The target was the ribosomal silencing factor RsfS from Methylohalomonas lacus.

Target sequence: MTHNEMLTSTIVTALDDMKAIDVQVLDVSEITSFTDTMIIASGRSDVQVKALANGVVAAVKEQGIQPIGVEGVPSEWILVDLGDAVAHIMHPTARAYYQLEKLWSGDLSMPEDSIQESARH

Starting nanobody, numbered sequentially along the chain: EVQLVESGGGLVQPGGSLRLSCAASGFTSRFYSMAWFRQAPGKEREGVSGIIPVFGKTYYADSVKGRFTISSDNAKNTVYLQMNSLRPEDTAVYYCARHNLLSRRLLDPTDYAYWGKGTLVTVSS

Modelled complex:
Amino acid sequence: MTHNEMLTSTIVTALDDMKAIDVQVLDVSEITSFTDTMIIASGRSDVQVKALANGVVAAVKEQGIQPIGVEGVPSEWILVDLGDAVAHIMHPTARAYYQLEKLWSGDLSMPEDSIQESARH
Amino acid sequence: EVQLVESGGGLVQPGGSLRLSCAASGFTSRFYSMAWFRQAPGKEREGVSGIIPVFGKTYYADSVKGRFTISSDNAKNTVYLQMNSLRPEDTAVYYCARHNLLSRRLLDPTDYAYWGKGTLVTVSS
Repeated sequence: MTHNEMLTSTIVTALDDMKAIDVQVLDVSEITSFTDTMIIASGRSDVQVKALANGVVAAVKEQGIQPIGVEGVPSEWILVDLGDAVAHIMHPTARAYYQLEKLWSGDLSMPEDSIQESARH
Repeated sequence: EVQLVESGGGLVQPGGSLRLSCAASGFTSRFYSMAWFRQAPGKEREGVSGIIPVFGKTYYADSVKGRFTISSDNAKNTVYLQMNSLRPEDTAVYYCARHNLLSRRLLDPTDYAYWGKGTLVTVSS
């Protein structure tokens, strides 16, 4: 098992144990030089998004891995930068808006944000 | 402390070239959006060009497309704007701006939380 496979497994296991929604693992190593693996997952509430991010941080620290950084739009999107992998913990509304899985497809036209209809529940 | 510092502005003749730099310091996130904006006297600030370095994606206002090129050097935490075929209407103070995740509208100044102090570009014969 490679270092990247161990790191990814640690992240995914932590997310699954904490009941993250729609955990997706993307190999981006041929698309960008910034990281190899993007993990995207959702929490149903602000509290769960924060808890999931904290759980990932705790799990990787127990494996001797210090996060490079943790960034976030408060409550709806937290990014945990682990170097060779990056975890995005997002409320489903933010996840549907940004569609991080599609940003490398060559179209940078972001959806118009002036009308954010009541998609949150 | 976080900081954005622009450099490379100056006086240039029409048809000339300049390269602007925006050096970032104190930021820890590698997932970010950066853009160049400009403001001419008596006009509103307008988007010029933007970049999302992690995806290698770039965007240009129609007025500069084909003449300006945005690029990044991630090792130096620096974004560049190469400005070719400069015209008098390009005269403005040029600002760099940064969003620590993805900007929703890459050339909308209201999306950006961090700004440099600007560098003056004057295109005059």

All structures and binding outcomes here came from computation, and none was measured in an experiment.

The first mutant was V54I/L101A. Predicted affinity fell, and the model could not place the binder with confidence. In the starting design, V54 in CDR2 had lain against target T32 and F34, with a backbone hydrogen bond to T32, while L101 in CDR3 covered target V73, W77 and L79. Alanine probably left that hydrophobic patch underfilled, though the larger isoleucine may also have fitted poorly. The start remained the working design.

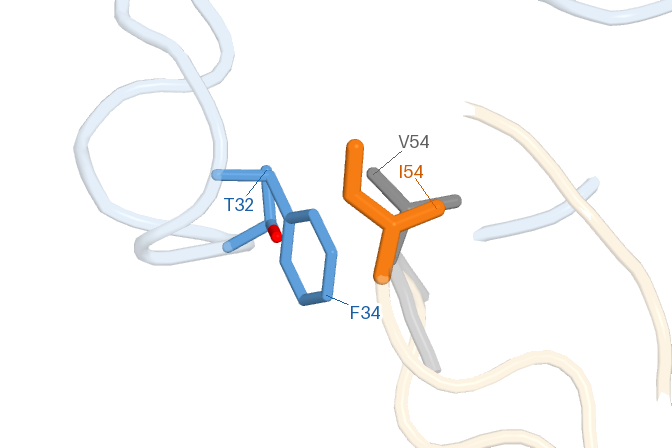
V54I beside target T32 and F34, with the mutant laid onto the earlier pose, the old side chain gray, the new one orange and target residues blue. In every panel, a dashed line is a polar contact in that particular model; the discussion ignores those that don't recur across predictions.

With T28I/F31L/F55D, predicted affinity also fell, and no reliable binding mode emerged. In CDR1, T28 had hydrogen-bonded to target E71 and F31 had rested on target M38, L79 and V86. F55 in CDR2 had touched target M38, L103 and W104. The replacements removed a hydroxyl, shrank one hydrophobic side chain and swapped another for a charge, any of which could have hurt. None was kept.

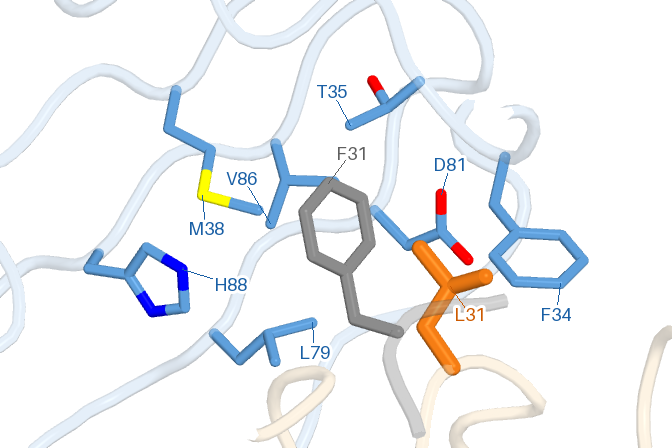
F31L among target F34, M38, L79 and V86.

L102P/S103F, in CDR3, raised predicted affinity. L102 had reached target W77, Y98 and L103, whereas proline touched only W77. Beside it, a serine with no lasting contact became a phenylalanine lying against target W77 and Y98. The binder shifted, bringing its N100 to target E71 and its R104 to target M110. Plausibly the new ring took over the aromatic patch while proline stiffened the loop. This mutant became the working design.

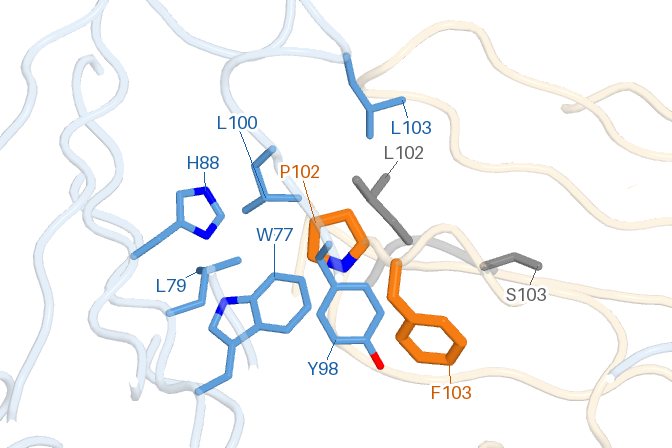
L102P/S103F near target W77, Y98 and L103.

Predicted affinity rose again with F55R/K57F in CDR2. Arginine retained the phenylalanine's contacts with target L103 and W104, reached target I31 and L108, and hydrogen-bonded to the backbone of L103. Its long stem can lie along nonpolar residues while the tip donates a hydrogen bond, which may explain the fit. F57 kept the lysine's contact with target L103 and added M110. Binder F31 also picked up target M38, and binder I52 met target L103. Both replacements were carried forward.

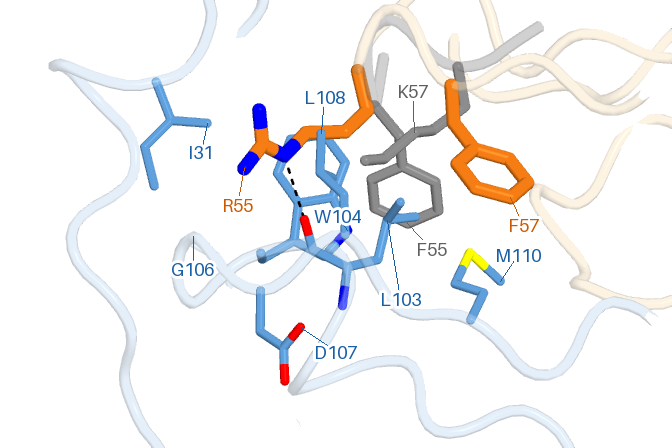
F55R/K57F with target I31, L103, W104, L108 and M110.

The single CDR3 replacement N100R lowered predicted affinity. Asparagine had simply rested against target E71, and arginine formed a salt bridge with it. However, binder F31 lost target M38, F57 lost target M110, and L101 lost E71. The ion pair apparently did not make up for the disturbed packing, so N100 stayed.

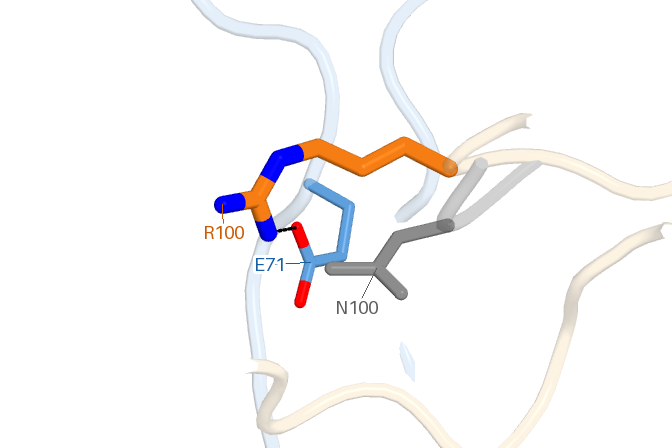
N100R next to target E71.

For Y59F/H99G/R104I, predicted affinity rose sharply. In CDR3, R104 had touched target P111, and isoleucine settled on target L103 instead, a suitable nonpolar partner. F59 in CDR2 met target Q116, where tyrosine had made no stable contact. Neither histidine nor glycine at binder position 99 held a contact, so any effect there was probably indirect. Binder F31 exchanged target L79 for W104, framework K65 gained a salt bridge to target E112, and F57 let go of target M110. The gain could not be assigned to one replacement, and all three entered the working design.

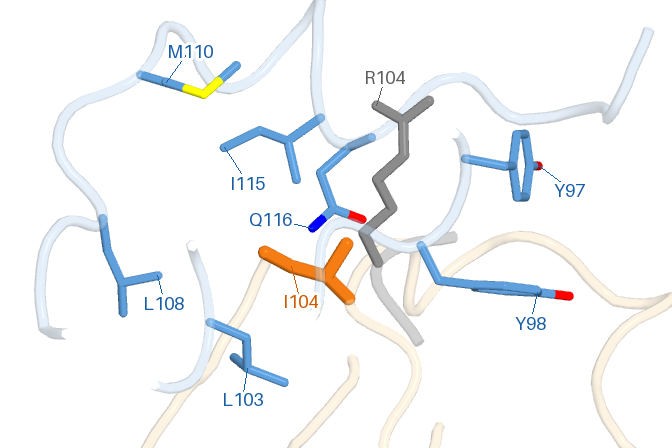
R104I near target Y98, L103 and I115.

R55F/F59Y/P102I brought a steep fall in predicted affinity, leaving the binder's placement uncertain. R55 had bonded to the backbone of target L103 amid I31, W104 and L108, F59 had touched target Q116, and P102 had sat on target W77 and L79. Phenylalanine cannot make that side-chain hydrogen bond and isoleucine lacks proline's rigidity, both possible causes. The mutant was dropped.

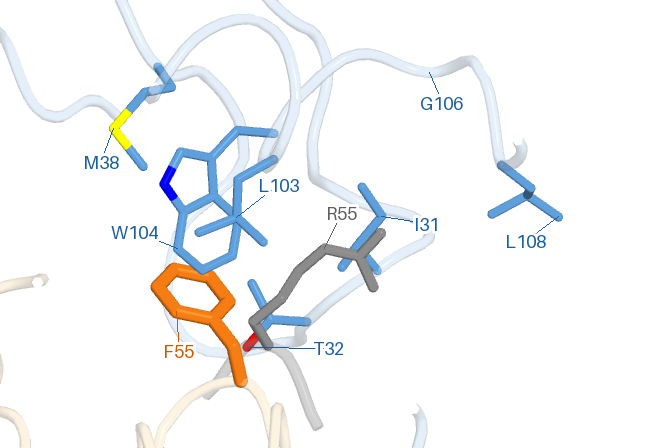
R55F among target I31, L103, W104 and L108.

When R105W was tried in CDR3, predicted affinity fell. Arginine had lain against target Y97 and I115 and hydrogen-bonded to the Y97 backbone. Tryptophan bonded to the backbone of target Y98 and lay against target Q99, K102, L103 and M110. The binder moved, losing the K65 salt bridge and the contacts of its F31 with target W104 and its I104 with target L103. The bulky indole seemed to find room at the expense of the rest of the interface, and it was not kept.

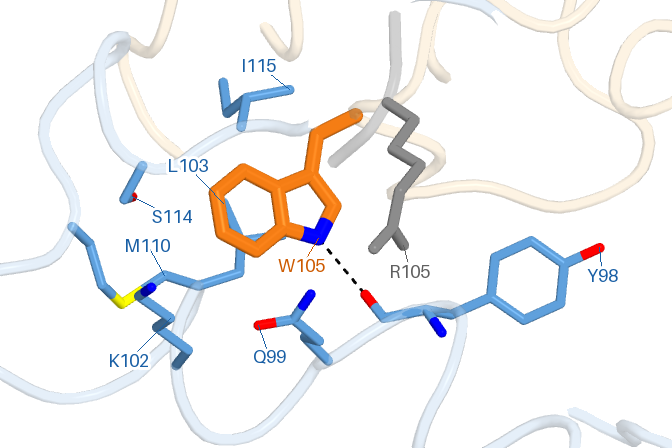
R105W with target Y98, Q99, K102, L103 and M110.

At the same position, R105Y raised predicted affinity. Tyrosine preserved the contact with target Y97 and traded I115 for Q116 and A119. A hydrogen bond to target Q99 took the place of the one to the Y97 backbone. A single ring with a polar tip appeared to suit this partly polar, largely helical surface without displacing the binder. Y105 joined the working design.

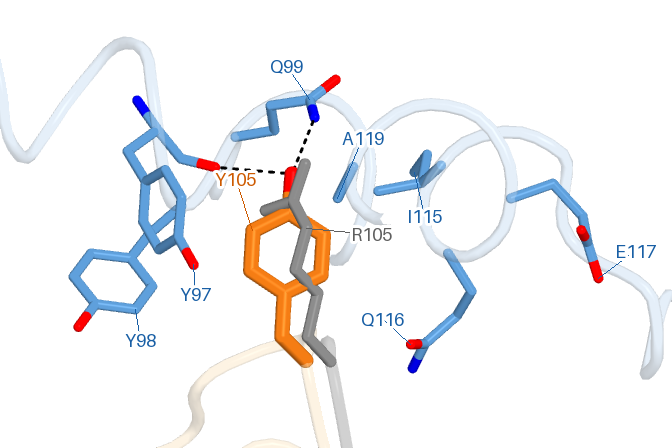
R105Y with target Y97, Q99, Q116 and A119.

F31L/F57E made predicted affinity fall a long way, and the model settled on no trustworthy complex. Binder F31 had by now nestled among target F34, T35, M38, D81, V86 and W104, while F57 lay on target L103. Leucine probably filled the first site less well, and glutamate put a charge beside a nonpolar residue at the second. Both phenylalanines were retained.

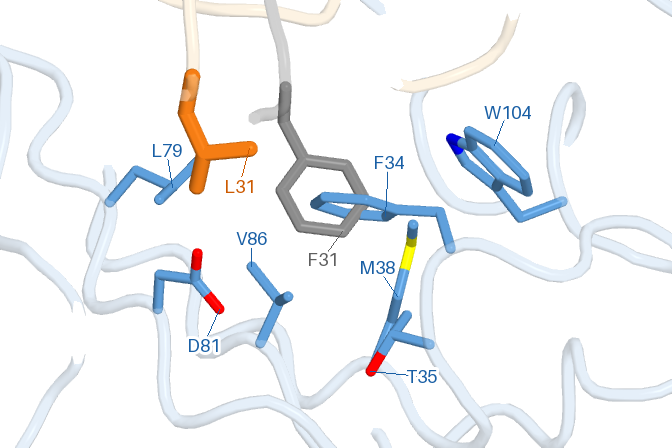
F31L surrounded by target F34, T35, M38, D81, V86 and W104.

The mutant F31I/L101A/Y105R also showed a large fall in predicted affinity. Binder I31 reached only target L79 and V86, far less than the ring had covered. A101 kept target W77 but lost E71 and L79, and R105 held only target Y97. Binder N100 left target E71 for a hydrogen bond to the G72 backbone, while F59 and K65 lost their partners. Thinner packing at all three sites was the likely cause, and the working design was unchanged.

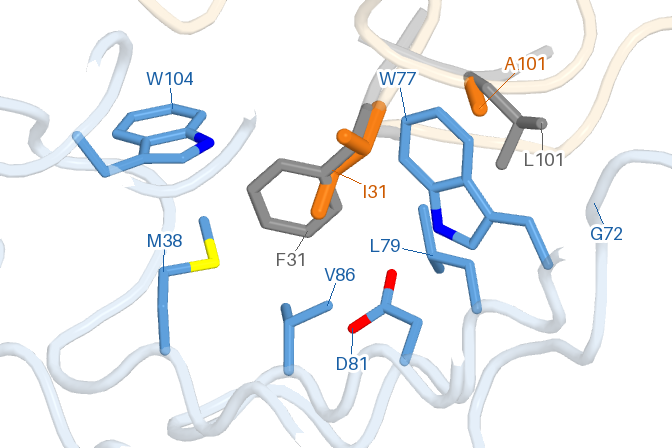
F31I/L101A near target M38, W77, L79 and V86.

Predicted affinity fell heavily with R55W/F59L. Tryptophan lay against target L100, L103, W104 and M110, but gave up arginine's backbone hydrogen bond and its reach to target I31 and L108. L59 still touched target Q116. Binder I52 and F57 both came off target L103, and F31 exchanged target M38 for L79. The indole may have crowded its neighbors, although its effect was not separated from the leucine's. Neither was adopted.

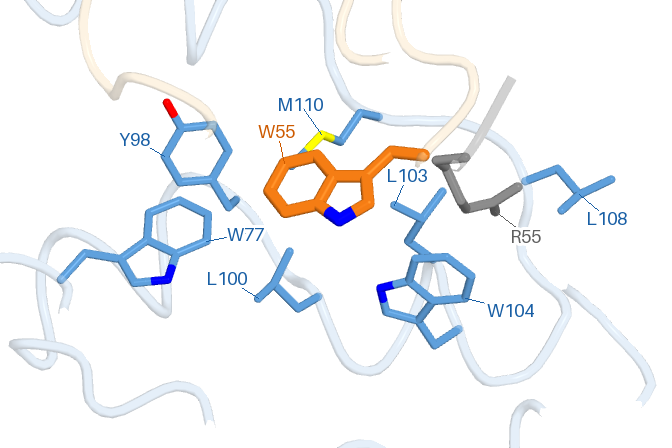
R55W with target L100, L103, W104 and M110.

After R55F/F57S, predicted affinity again fell far below that of the working design. F55 touched target I31, T32, M38 and W104 without the backbone hydrogen bond, and S57 found no regular partner. The binder shifted, its I52 and I104 left target L103, and its F31 traded target W104 for L79. Undoing the cluster around target L103 probably accounted for much of the loss, and the pair was discarded.

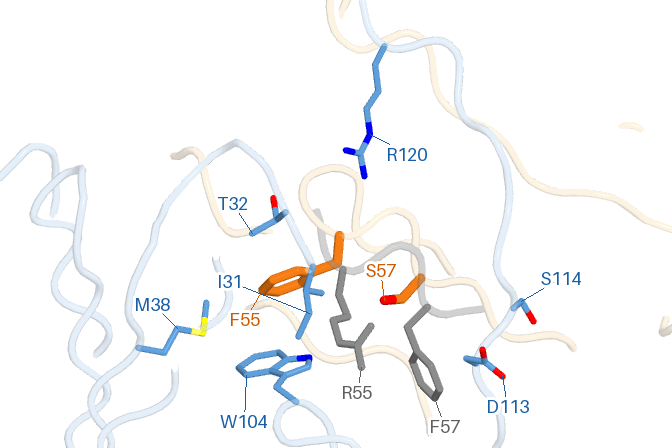
R55F/F57S with target I31, T32, M38 and W104.

Y105V alone caused a large fall in predicted affinity. Valine touched only target L103, abandoning Y97, Q116, A119 and the hydrogen bond to Q99. The binder settled differently, with new contacts from its F31, L101 and L106, but F31 lost target W104, F59 lost target Q116 and the K65 salt bridge broke. Valine was presumably too short to span the tyrosine's site, and it has no hydroxyl. Y105 stayed.

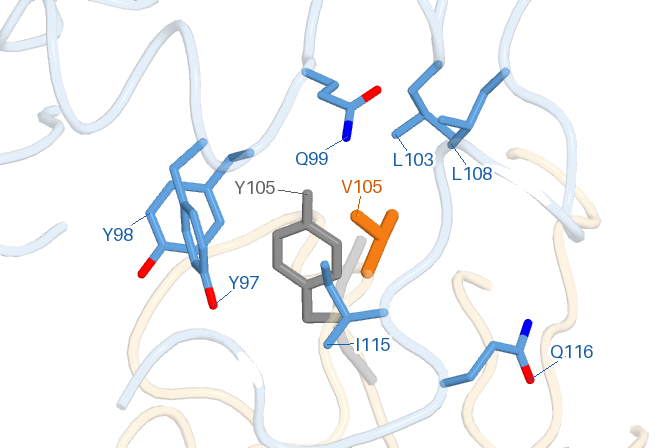
Y105V near target Y97, Q99, L103 and Q116.

With R55F/F57S/D111F, the fall in predicted affinity was steep. F55 touched only target L103, while S57 bonded to that residue's backbone and met target L108. In CDR3, F111 lay on target Y97 and Y98 but lacked the aspartate's hydrogen bond to Y98. The binder moved, pulling its F31 off target M38 and W104 and its I52 off target L103. The added ring evidently did not rescue the CDR2 pair, and the mutant was set aside.

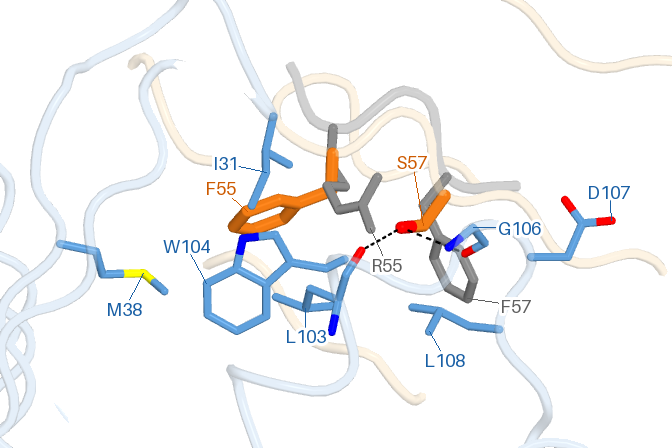
R55F/F57S near target L103, W104 and L108.

P102F sent predicted affinity down sharply, with no dependable placement of the binder. Proline had fitted against target W77 and L79. Hydrophobic character was therefore probably not enough here, and the loop seemed to benefit from proline's compact shape or constrained backbone. The working design kept it.

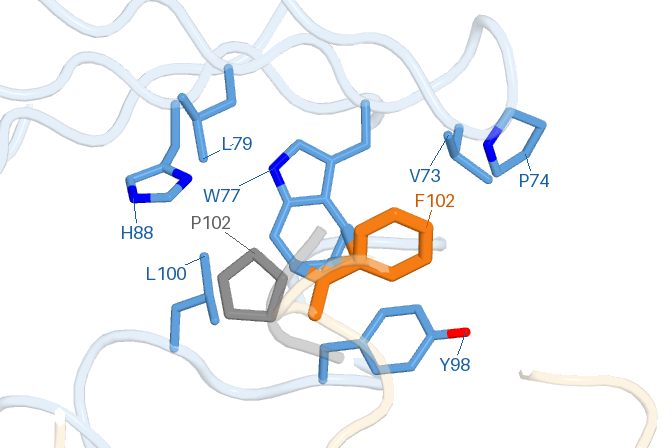
P102F beside target W77 and L79.

For R55F/I104A, predicted affinity fell substantially and the modelled complex was again unreliable. R55 had bonded to the backbone of target L103, and I104 had been lodged among target Y98, L103 and I115. The replacements probably weakened the hold on L103 from both CDR2 and CDR3, and they were not carried forward.

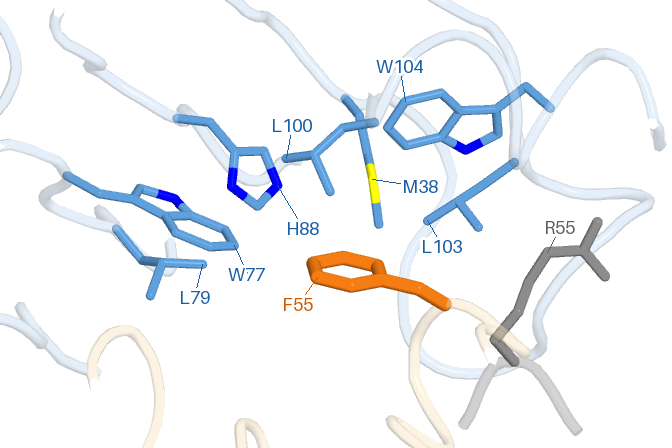
R55F near target M38, L103 and W104.

F57H/N100K/D108Y produced a large fall in predicted affinity. H57 kept target L103 and added L108, K100 moved from target E71 to V73, and Y108 in CDR3 met target Q116, where aspartate had only grazed Y97. The binder shifted, its S29 formed a hydrogen bond to target E71 and its L101 reached target G72 and V73, but F31 lost target T35 and M38. That loss may have outweighed the gains, though the contacts did not single out a replacement. The working design stood.

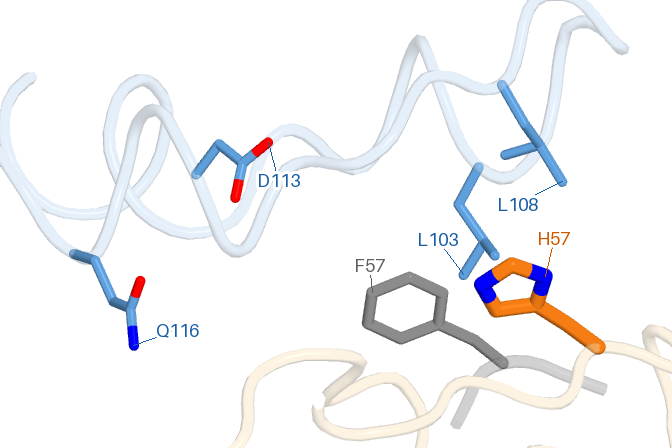
F57H near target L103 and L108.

The best design overall was the one reached with R105Y, carrying F55R/K57F/Y59F/H99G/L102P/S103F/R104I/R105Y. Its predicted affinity was far above that of the start, and its interface was modelled with confidence.

Final sequence: EVQLVESGGGLVQPGGSLRLSCAASGFTSRFYSMAWFRQAPGKEREGVSGIIPVRGFTFYADSVKGRFTISSDNAKNTVYLQMNSLRPEDTAVYYCARGNLPFIYLLDPTDYAYWGKGTLVTVSS

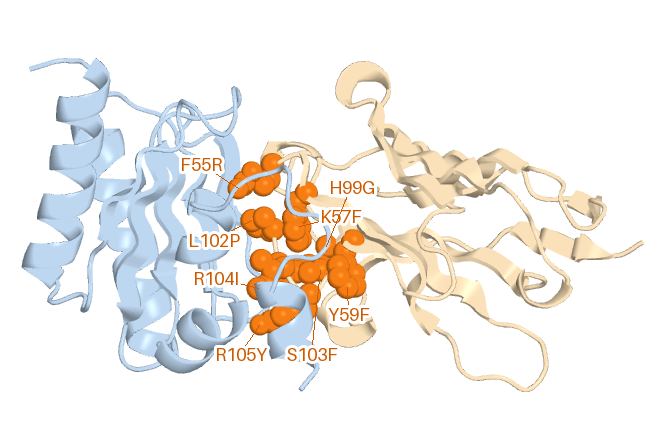
The whole final complex, with the target pale blue, the binder pale orange and side chains that differ from the start as orange spheres.

The predictions favored a binder that covered the target's hydrophobic strand residues and nearby helices, secured by a few polar bonds. In CDR1, that meant phenylalanine at 31 against target M38, V86 and W104, beside R30, which paired with target D81. In CDR2, it meant a long hydrogen-bond donor, arginine, at 55 for the backbone of target L103, and phenylalanines at 57 and 59 against target L103 and Q116. In CDR3, leucine at 101 and compact proline at 102 covered target W77 and L79, phenylalanine at 103 met target W77 and Y98, and isoleucine at 104 fitted among target Y98, L103 and I115. Tyrosine at 105 supplied both a ring for target Y97 and a hydrogen bond to target Q99.

The clearest things to avoid, each tested alone, were arginine at binder position 100, phenylalanine at 102, and tryptophan or valine at 105. Predicted affinity also fell whenever F31, L101 or I104 was made smaller, or R55 or F57 was replaced, though always alongside other replacements. New contacts tended not to help when the binder lost its established ones around target M38, L103 and W104.